The target is a large polyvalent protein associated domain-containing protein from Oscillospiraceae.

Target sequence: MEKAKTYQVEGATLTIPLQYDQKTGKYMEVYPDFLEHPIYTPEGHPIMLTLEDACAFGEERSAGEGLIDCGSCRFYRPFSNTLIGVCGHEKNRKA

Starting antibody Fv, numbered sequentially along its heavy (H:) and light (L:) chains: VH: QVKLQQSGAEFVKAGASVKLSCKTSGYRISRSLMHWVKQSPGQGLEWIGEIEGLNLNINYNQKFKGKATLTVDKSSSTAYMHLNSLTSEDSAVYYCTSQVPRNISWGQGTTVTVSS VL: DIELTQSPLSLPVSLGDQASISCTSSQSYVMSDGKTYVHWYLQKPGQSPKLLIYTVSNLGSGVPDRFSGSGSGTDFTLKISRVEAADLGIYFCSQETLHSLTFGGGTKLEIK

Predicted structure:
Amino acid sequence: MEKAKTYQVEGATLTIPLQYDQKTGKYMEVYPDFLEHPIYTPEGHPIMLTLEDACAFGEERSAGEGLIDCGSCRFYRPFSNTLIGVCGHEKNRKA
Amino acid sequence: QVKLQQSGAEFVKAGASVKLSCKTSGYRISRSLMHWVKQSPGQGLEWIGEIEGLNLNINYNQKFKGKATLTVDKSSSTAYMHLNSLTSEDSAVYYCTSQVPRNISWGQGTTVTVSS
Amino acid sequence: DIELTQSPLSLPVSLGDQASISCTSSQSYVMSDGKTYVHWYLQKPGQSPKLLIYTVSNLGSGVPDRFSGSGSGTDFTLKISRVEAADLGIYFCSQETLHSLTFGGGTKLEIK
């Protein structure tokens, strides 16, 4: 018996395992390593964790707000109420 | 700070192959765009190709298609360039570069000397 | 594909002079993100190139503000307000597209 949660992210289906964390007493989502094993939308856009390090083409959302991760990048489309989203930069698109 | 450590000098015979390495640190290679560049004596800089660290998408300068093969090993944070069928025209210094947000870092270069 | 032409090929100067180096592309290219990826590098004798300016006008880390970059379309310029001995060497421009990177032929900044 494995608990999991399924998301539809811009046409991609993601099944995210839940694991019981004894330290918190809660079931926690365990996201896969999207850098090691990328998952893409049908249009070829990679799915990324919000807190993943910014890529070579990242750009801050507004001048002076900073760029440290995908979540702070203007090309990132967060998936609501999750820690994942889609990178929309054409240079990162799978051909 | 992003640092690039390239493999040592190569002294090889014409017709042989060589595999050059470029180990990165200070930033995830999966978040970098890696380029390889040739500099012959008395010549400018010639772009060989690029490999994007996440998707492993590769673009080659048409001149180097069939000559150079680019790969990345994510687990060791190392980019590689394989050069085949070497001739004296391949004798040069070869650089790798790493493009990350707001910076482009260059390796120290690897000299390849091809003897007849 | 884009070709970059640098001028002059050699630029003799006295220390303290202003210097201006031109990089002209064979065609205008703006990446899908709206940015022009033209970069400038300095290669000193016996060293690898070092980044000076990225994306037309942004100073690289640790680069003195006597260096500036400007341009648009096909015409790009690197300026040095007061040349110092540490600035001598060969300057390269580059331009990145979605599928390629091109370097200019280089400009040697030298004394006299």

All structures and binding effects described here are computed, not measured.

The first step puts threonine in place of H:Val100, a CDR-H3 residue that grazes the target's Ala56. With this substitution, the binder may well bind just as before, according to the prediction, and the baseline stands. Threonine makes no steady target contact, so this position probably contributes little.

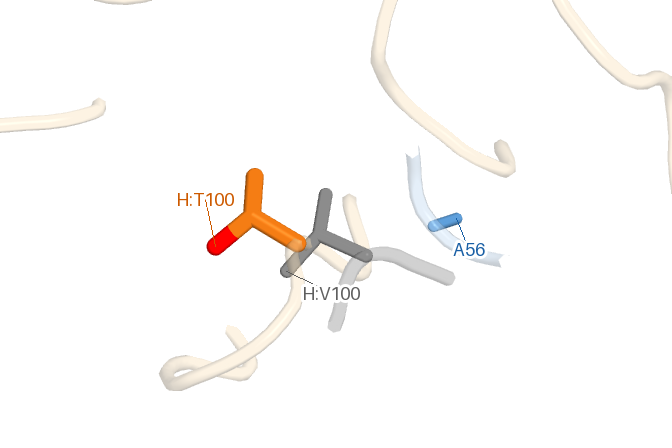
Threonine in place of H:Val100 near Ala56, with the old side chain gray, the new one orange and target residues blue. Each close-up shows one of several predicted models, with close polar atoms joined by dashes; the description keeps to bonds found in a majority of the models.

Next come threonine in place of H:Ser32 (CDR-H1), which has no steady target contact, and aspartate in place of L:Ser32 (CDR-L1), which brushes the target's Glu90. Against the baseline, predicted binding is stronger, and both carry forward. Threonine just reaches the target's Ala56, while aspartate makes no lasting contact. Elsewhere, gains include a hydrogen bond from L:Tyr37 to the target's Glu59, though packing on its Phe75 and Glu90 is lost. The benefit may be indirect, and neither substitution can claim it alone.

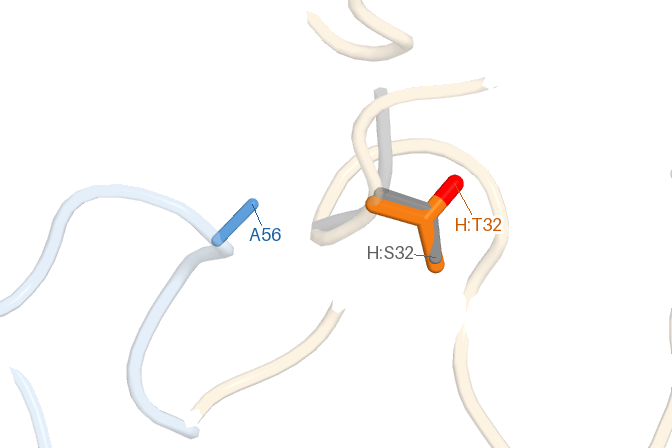
Threonine in place of H:Ser32, beside the target's Ala56.

Arginine goes in place of L:Met31, a CDR-L1 residue with no steady hold on the target. As a result, predicted affinity increases, and this becomes the baseline. Arginine only skims the target's His89 and Lys91. H:Asn55 gains a hydrogen bond to the target's Arg93 backbone, but the arginine's own contacts do not explain the improvement.

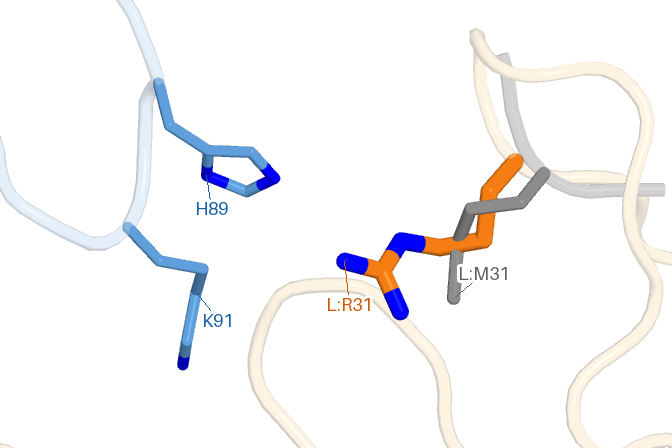
Arginine in place of L:Met31, with the target's His89 and Lys91.

The next step tries asparagine in place of H:Glu52, which lies against the target's Phe57 from CDR-H2. As long as asparagine is included, the binder is expected to outbind the baseline, so it is kept. It hydrogen-bonds to the target's Asn92 and to the backbone of Lys91. A short, neutral amide can both donate and accept hydrogen bonds, which likely suits this spot better than a carboxylate beside an aromatic ring.

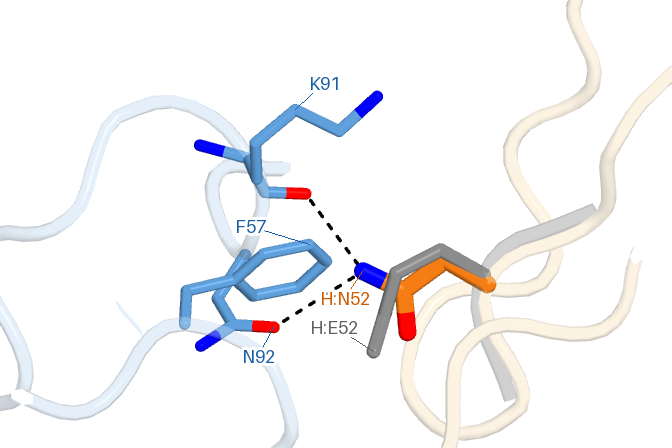
Asparagine in place of H:Glu52, among the target's Phe57, Lys91 and Asn92.

Also in CDR-H2, isoleucine goes in place of H:Leu54, which nestles among the target's Leu35, Pro38, Pro46, Met48 and Asn92. The computed effect is a probable impairment, and a large one, so leucine stays. Isoleucine touches only Cys55 and Asn92 on the target, leaving the hydrophobic cluster behind. It branches closer to the backbone than leucine does, which suggests that shape matters here as well as hydrophobicity.

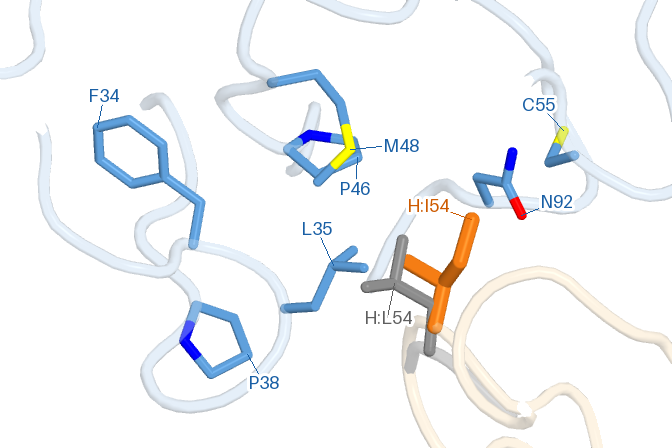
Isoleucine in place of H:Leu54, with the target's Leu35, Pro38, Pro46, Met48, Cys55 and Asn92.

One step combines isoleucine in place of H:Leu33 (CDR-H1), which rests on the target's Phe57, with tyrosine in place of H:Arg102 (CDR-H3), which grazes its Glu60. The modelled binder may well bind as avidly as before, and neither is adopted. On the target, isoleucine keeps Phe57 and adds Ala56, while tyrosine leans on Leu67. The extra nonpolar contact brings no evident net gain.

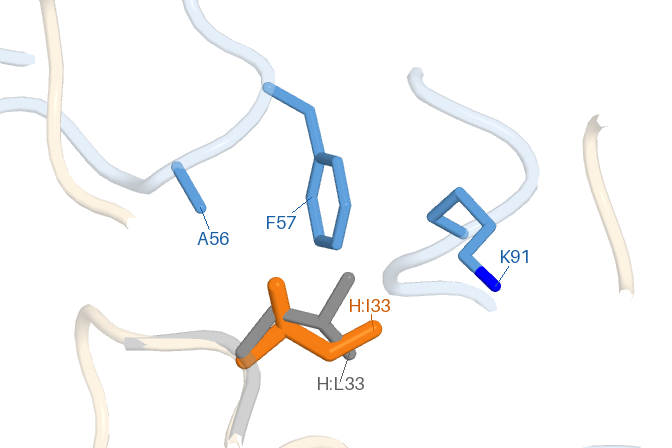
Isoleucine in place of H:Leu33, near the target's Ala56, Phe57 and Lys91.

Tryptophan in place of H:Arg28 comes with leucine in place of H:Asn52. The CDR-H1 arginine forms a salt bridge with the target's Asp33 and touches Leu35, while the asparagine bonds to its Lys91 and Asn92. Versus the baseline, predicted binding is far weaker, and both are dropped. Tryptophan keeps Leu35 but trades the salt bridge for packing and a hydrogen bond at the target's Asp53. Leucine lies against the target's Phe57, Lys91 and Asn92, with a side chain that cannot hydrogen-bond. Either loss of polar contact could contribute.

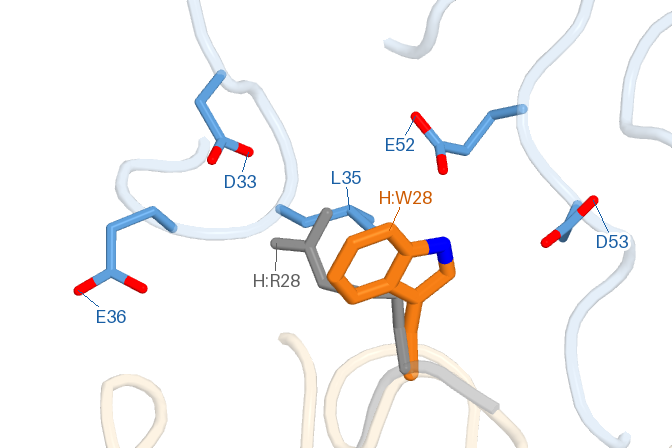
Tryptophan in place of H:Arg28, with the target's Asp33, Leu35 and Asp53.

Histidine in place of H:Arg28, the partner of the target's Asp33 and Leu35, is paired with phenylalanine in place of H:Asn55, a CDR-H2 residue hydrogen-bonded along the target's Lys91 to Lys94. As a result, computed affinity decreases sharply, and the baseline remains. Histidine makes no steady contact. Phenylalanine gives up the hydrogen bonds for the hydrophobic patch that H:Leu54 occupies in the baseline, and several CDR-H1 contacts with the target's Leu35 and Ala54 disappear. The loops appear to shift, though the blame cannot be divided.

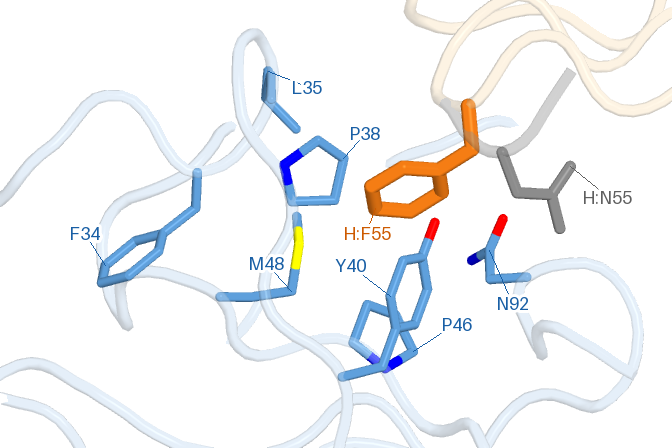
Phenylalanine in place of H:Asn55, among the target's Leu35, Pro38, Pro46, Met48 and Asn92.

Glutamine goes in place of H:Arg31 in CDR-H1. The arginine lies along the target's Leu35, Glu52 and Cys55 and hydrogen-bonds to the backbone of Asp53 and Ala56. With glutamine included, the binder is predicted to underperform the baseline, so arginine stays. The hydrogen bonds survive, but the Glu52 contact goes, and H:Leu54 slips off the target's Met48. Arginine's reach and positive charge probably suit this acidic stretch.

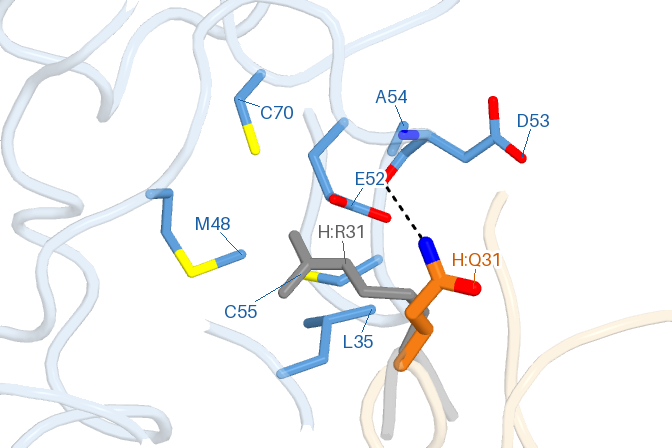
Glutamine in place of H:Arg31, with the target's Leu35, Glu52, Asp53 and Cys55.

In CDR-L3, tyrosine goes in place of L:Leu98, which rests on the target's Lys91 and bonds to it through its own backbone. The prediction is a probable wash, leaving the baseline unchanged. Tyrosine keeps both interactions and also covers the target's Glu90, apparently to little benefit.

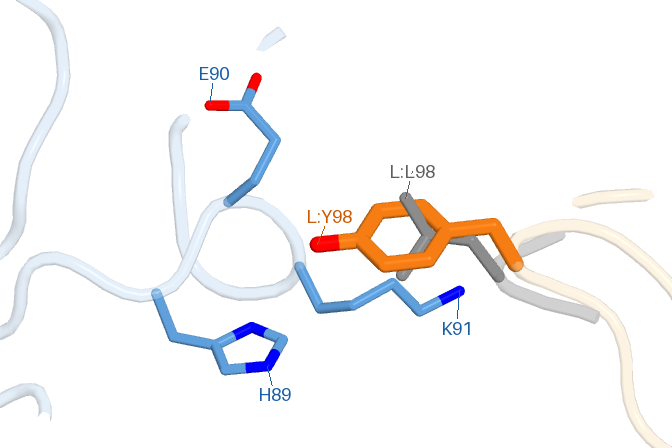
Tyrosine in place of L:Leu98, beside the target's Glu90 and Lys91.

Valine is tried in place of H:Asn57, a CDR-H2 residue that hydrogen-bonds to the target's Arg93 backbone. The binder may well bind just as before, by the computation, and asparagine is retained. Valine merely brushes Arg93, while H:Asn55 gains packing on the target's Lys94. The lost bond seems dispensable, or is offset by that gain.

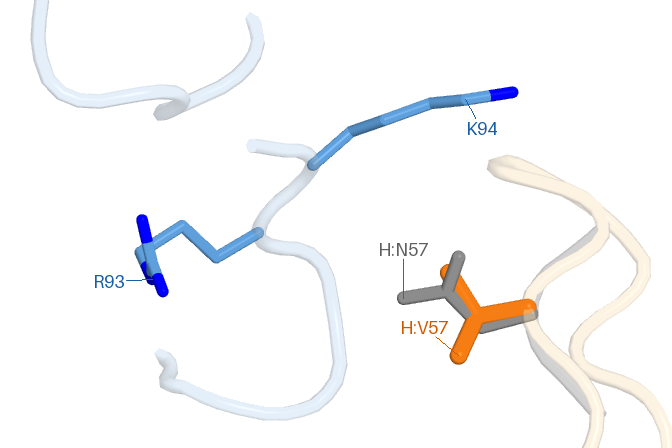
Valine in place of H:Asn57, near the target's Arg93 and Lys94.

Tyrosine in place of H:Leu54, at the target's hydrophobic patch, accompanies valine in place of L:Tyr37, the CDR-L1 hydrogen-bond partner of the target's Glu59. Compared with the baseline, predicted binding is weaker, and neither carries forward. Valine loses touch with the target. Tyrosine keeps the hydrophobic cluster and reaches the target's Tyr40 but leaves Asn92, while H:Asn55 and H:Asn57 lose bonds to the target's Asn92 and Arg93. The larger ring may displace CDR-H2, although the valine could also be responsible.

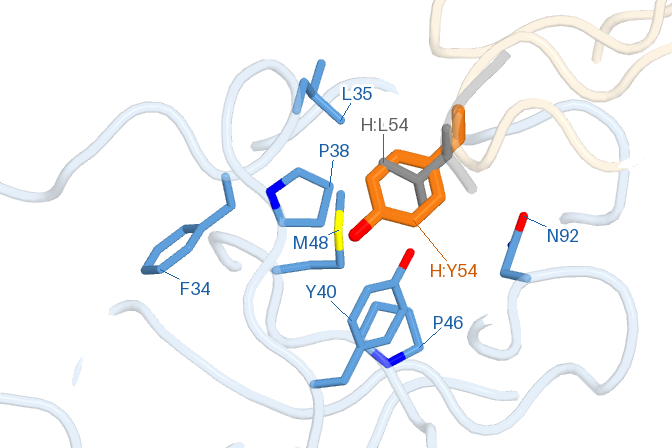
Tyrosine in place of H:Leu54, with the target's Leu35, Pro38, Tyr40, Pro46 and Met48.

Another step puts threonine in place of L:Leu98, which packs against and hydrogen-bonds to the target's Lys91. Predicted affinity holds, and the baseline is kept. Threonine loses the packing but preserves the backbone bond. Since leucine, tyrosine and threonine fare alike, the side chain here probably matters little.

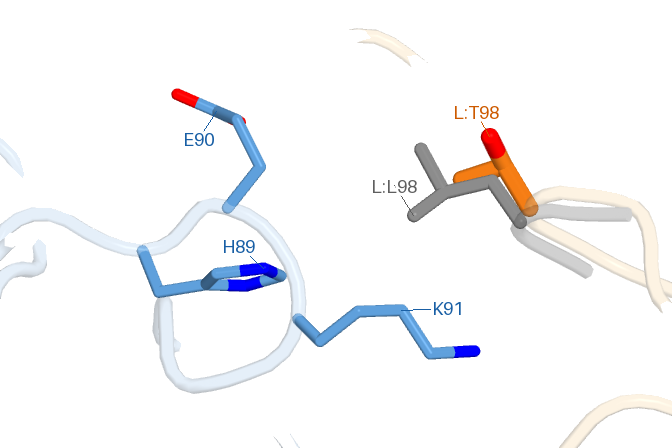
Threonine in place of L:Leu98, near the target's His89, Glu90 and Lys91.

Tyrosine goes in place of H:Asn52, which bonds to the target's Asn92 and Lys91 backbone. As long as tyrosine is included, the binder is expected to underperform the baseline, so asparagine stays. The ring packs on the target's Phe57, Lys91 and Asn92 and still bonds to Asn92, but the Lys91 bond is gone, as is the bond from H:Asn55 to Asn92. Glutamate, leucine and tyrosine all touch Phe57 and miss the Lys91 bond, which suggests that the bond is worth more than the packing.

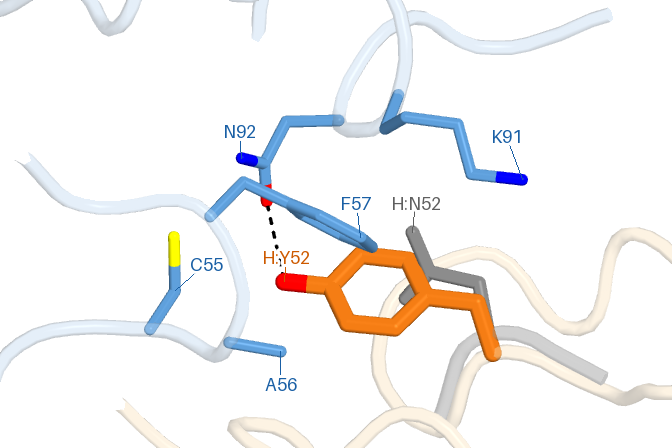
Tyrosine in place of H:Asn52, among the target's Phe57, Lys91 and Asn92.

Tryptophan in place of H:Arg28, which contacts the target's Asp33 and Leu35, is now joined by phenylalanine in place of L:Tyr37, which bonds to its Glu59. The modelled effect is a probable wash, and neither is kept. Tryptophan again engages Leu35 and Asp53. Phenylalanine, lacking the hydroxyl, only grazes Glu59, but new salt bridges join L:Arg31 to Glu59 and L:Asp33 to the target's Arg74, perhaps compensating. Tryptophan's tolerance here points toward leucine at H:52 as the cause of the earlier large drop, without proving it.

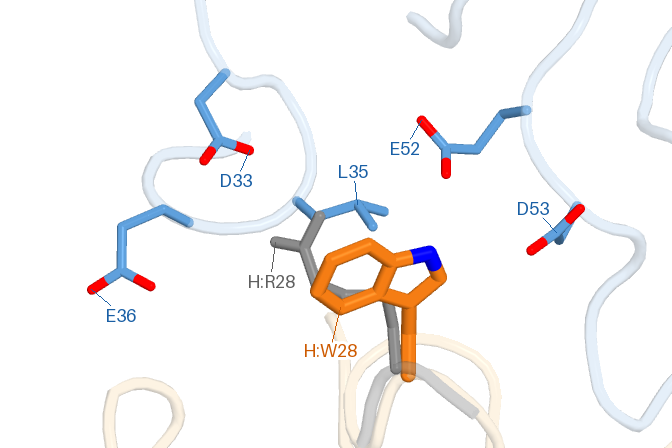
Tryptophan in place of H:Arg28, near the target's Asp33, Leu35 and Asp53.

Histidine goes in place of H:Pro101, which sits against the target's Ala54, Cys55 and Leu67 from CDR-H3. With histidine, the predicted binder may well bind just as before, and proline remains. Only the Leu67 contact persists, so the other packing appears to add little.

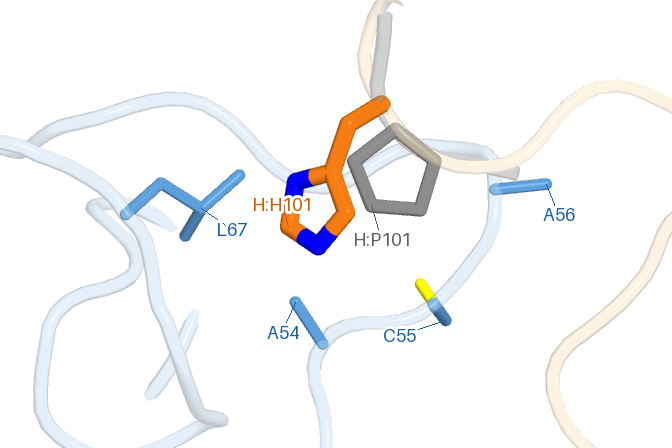
Histidine in place of H:Pro101, with the target's Ala54, Cys55, Ala56 and Leu67.

The best design carries H:Thr32, H:Asn52, L:Arg31 and L:Asp32. It has a confidently modelled interface and is predicted to bind far better than the start.

Its sequence is: VH: QVKLQQSGAEFVKAGASVKLSCKTSGYRISRTLMHWVKQSPGQGLEWIGEINGLNLNINYNQKFKGKATLTVDKSSSTAYMHLNSLTSEDSAVYYCTSQVPRNISWGQGTTVTVSS VL: DIELTQSPLSLPVSLGDQASISCTSSQSYVRDDGKTYVHWYLQKPGQSPKLLIYTVSNLGSGVPDRFSGSGSGTDFTLKISRVEAADLGIYFCSQETLHSLTFGGGTKLEIK

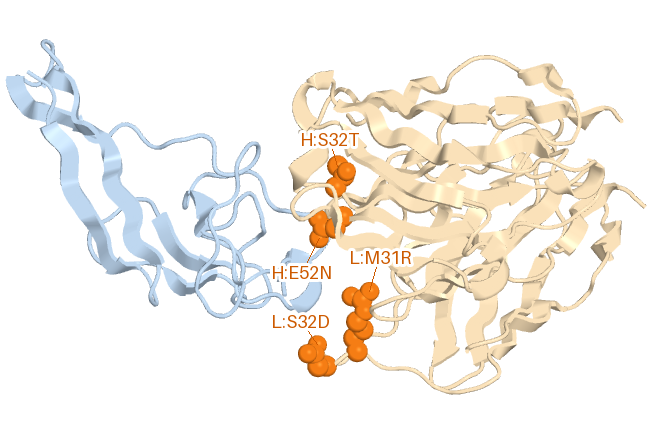
The final complex, with the target pale blue, the binder pale orange and side chains that differ from the start as orange spheres.

The predictions favor an interface carried mainly by CDR-H1 and CDR-H2. The target's Leu35, Pro38, Pro46 and Met48 call for a well-fitted hydrophobic side chain at H:54, with leucine the best tried. Its Lys91 to Lys94 stretch favors small hydrogen-bonding residues: asparagine at H:52 and, less certainly, at H:55. The region around its Glu52 and Asp53 favors a long, positive side chain at H:31. Arginine at L:31 and the pair of H:Thr32 and L:Asp32 are worth keeping, though their contacts do not show why.

The models leave room for variation at L:98, H:57, H:100 and H:101, and in the tested pairs at H:33 with H:102 and H:28 with L:37, but none of these changes improves predicted binding. They argue against isoleucine at H:54, glutamine at H:31, and trading the hydrogen bonds of H:Asn52 or H:Asn55 for bulkier packing.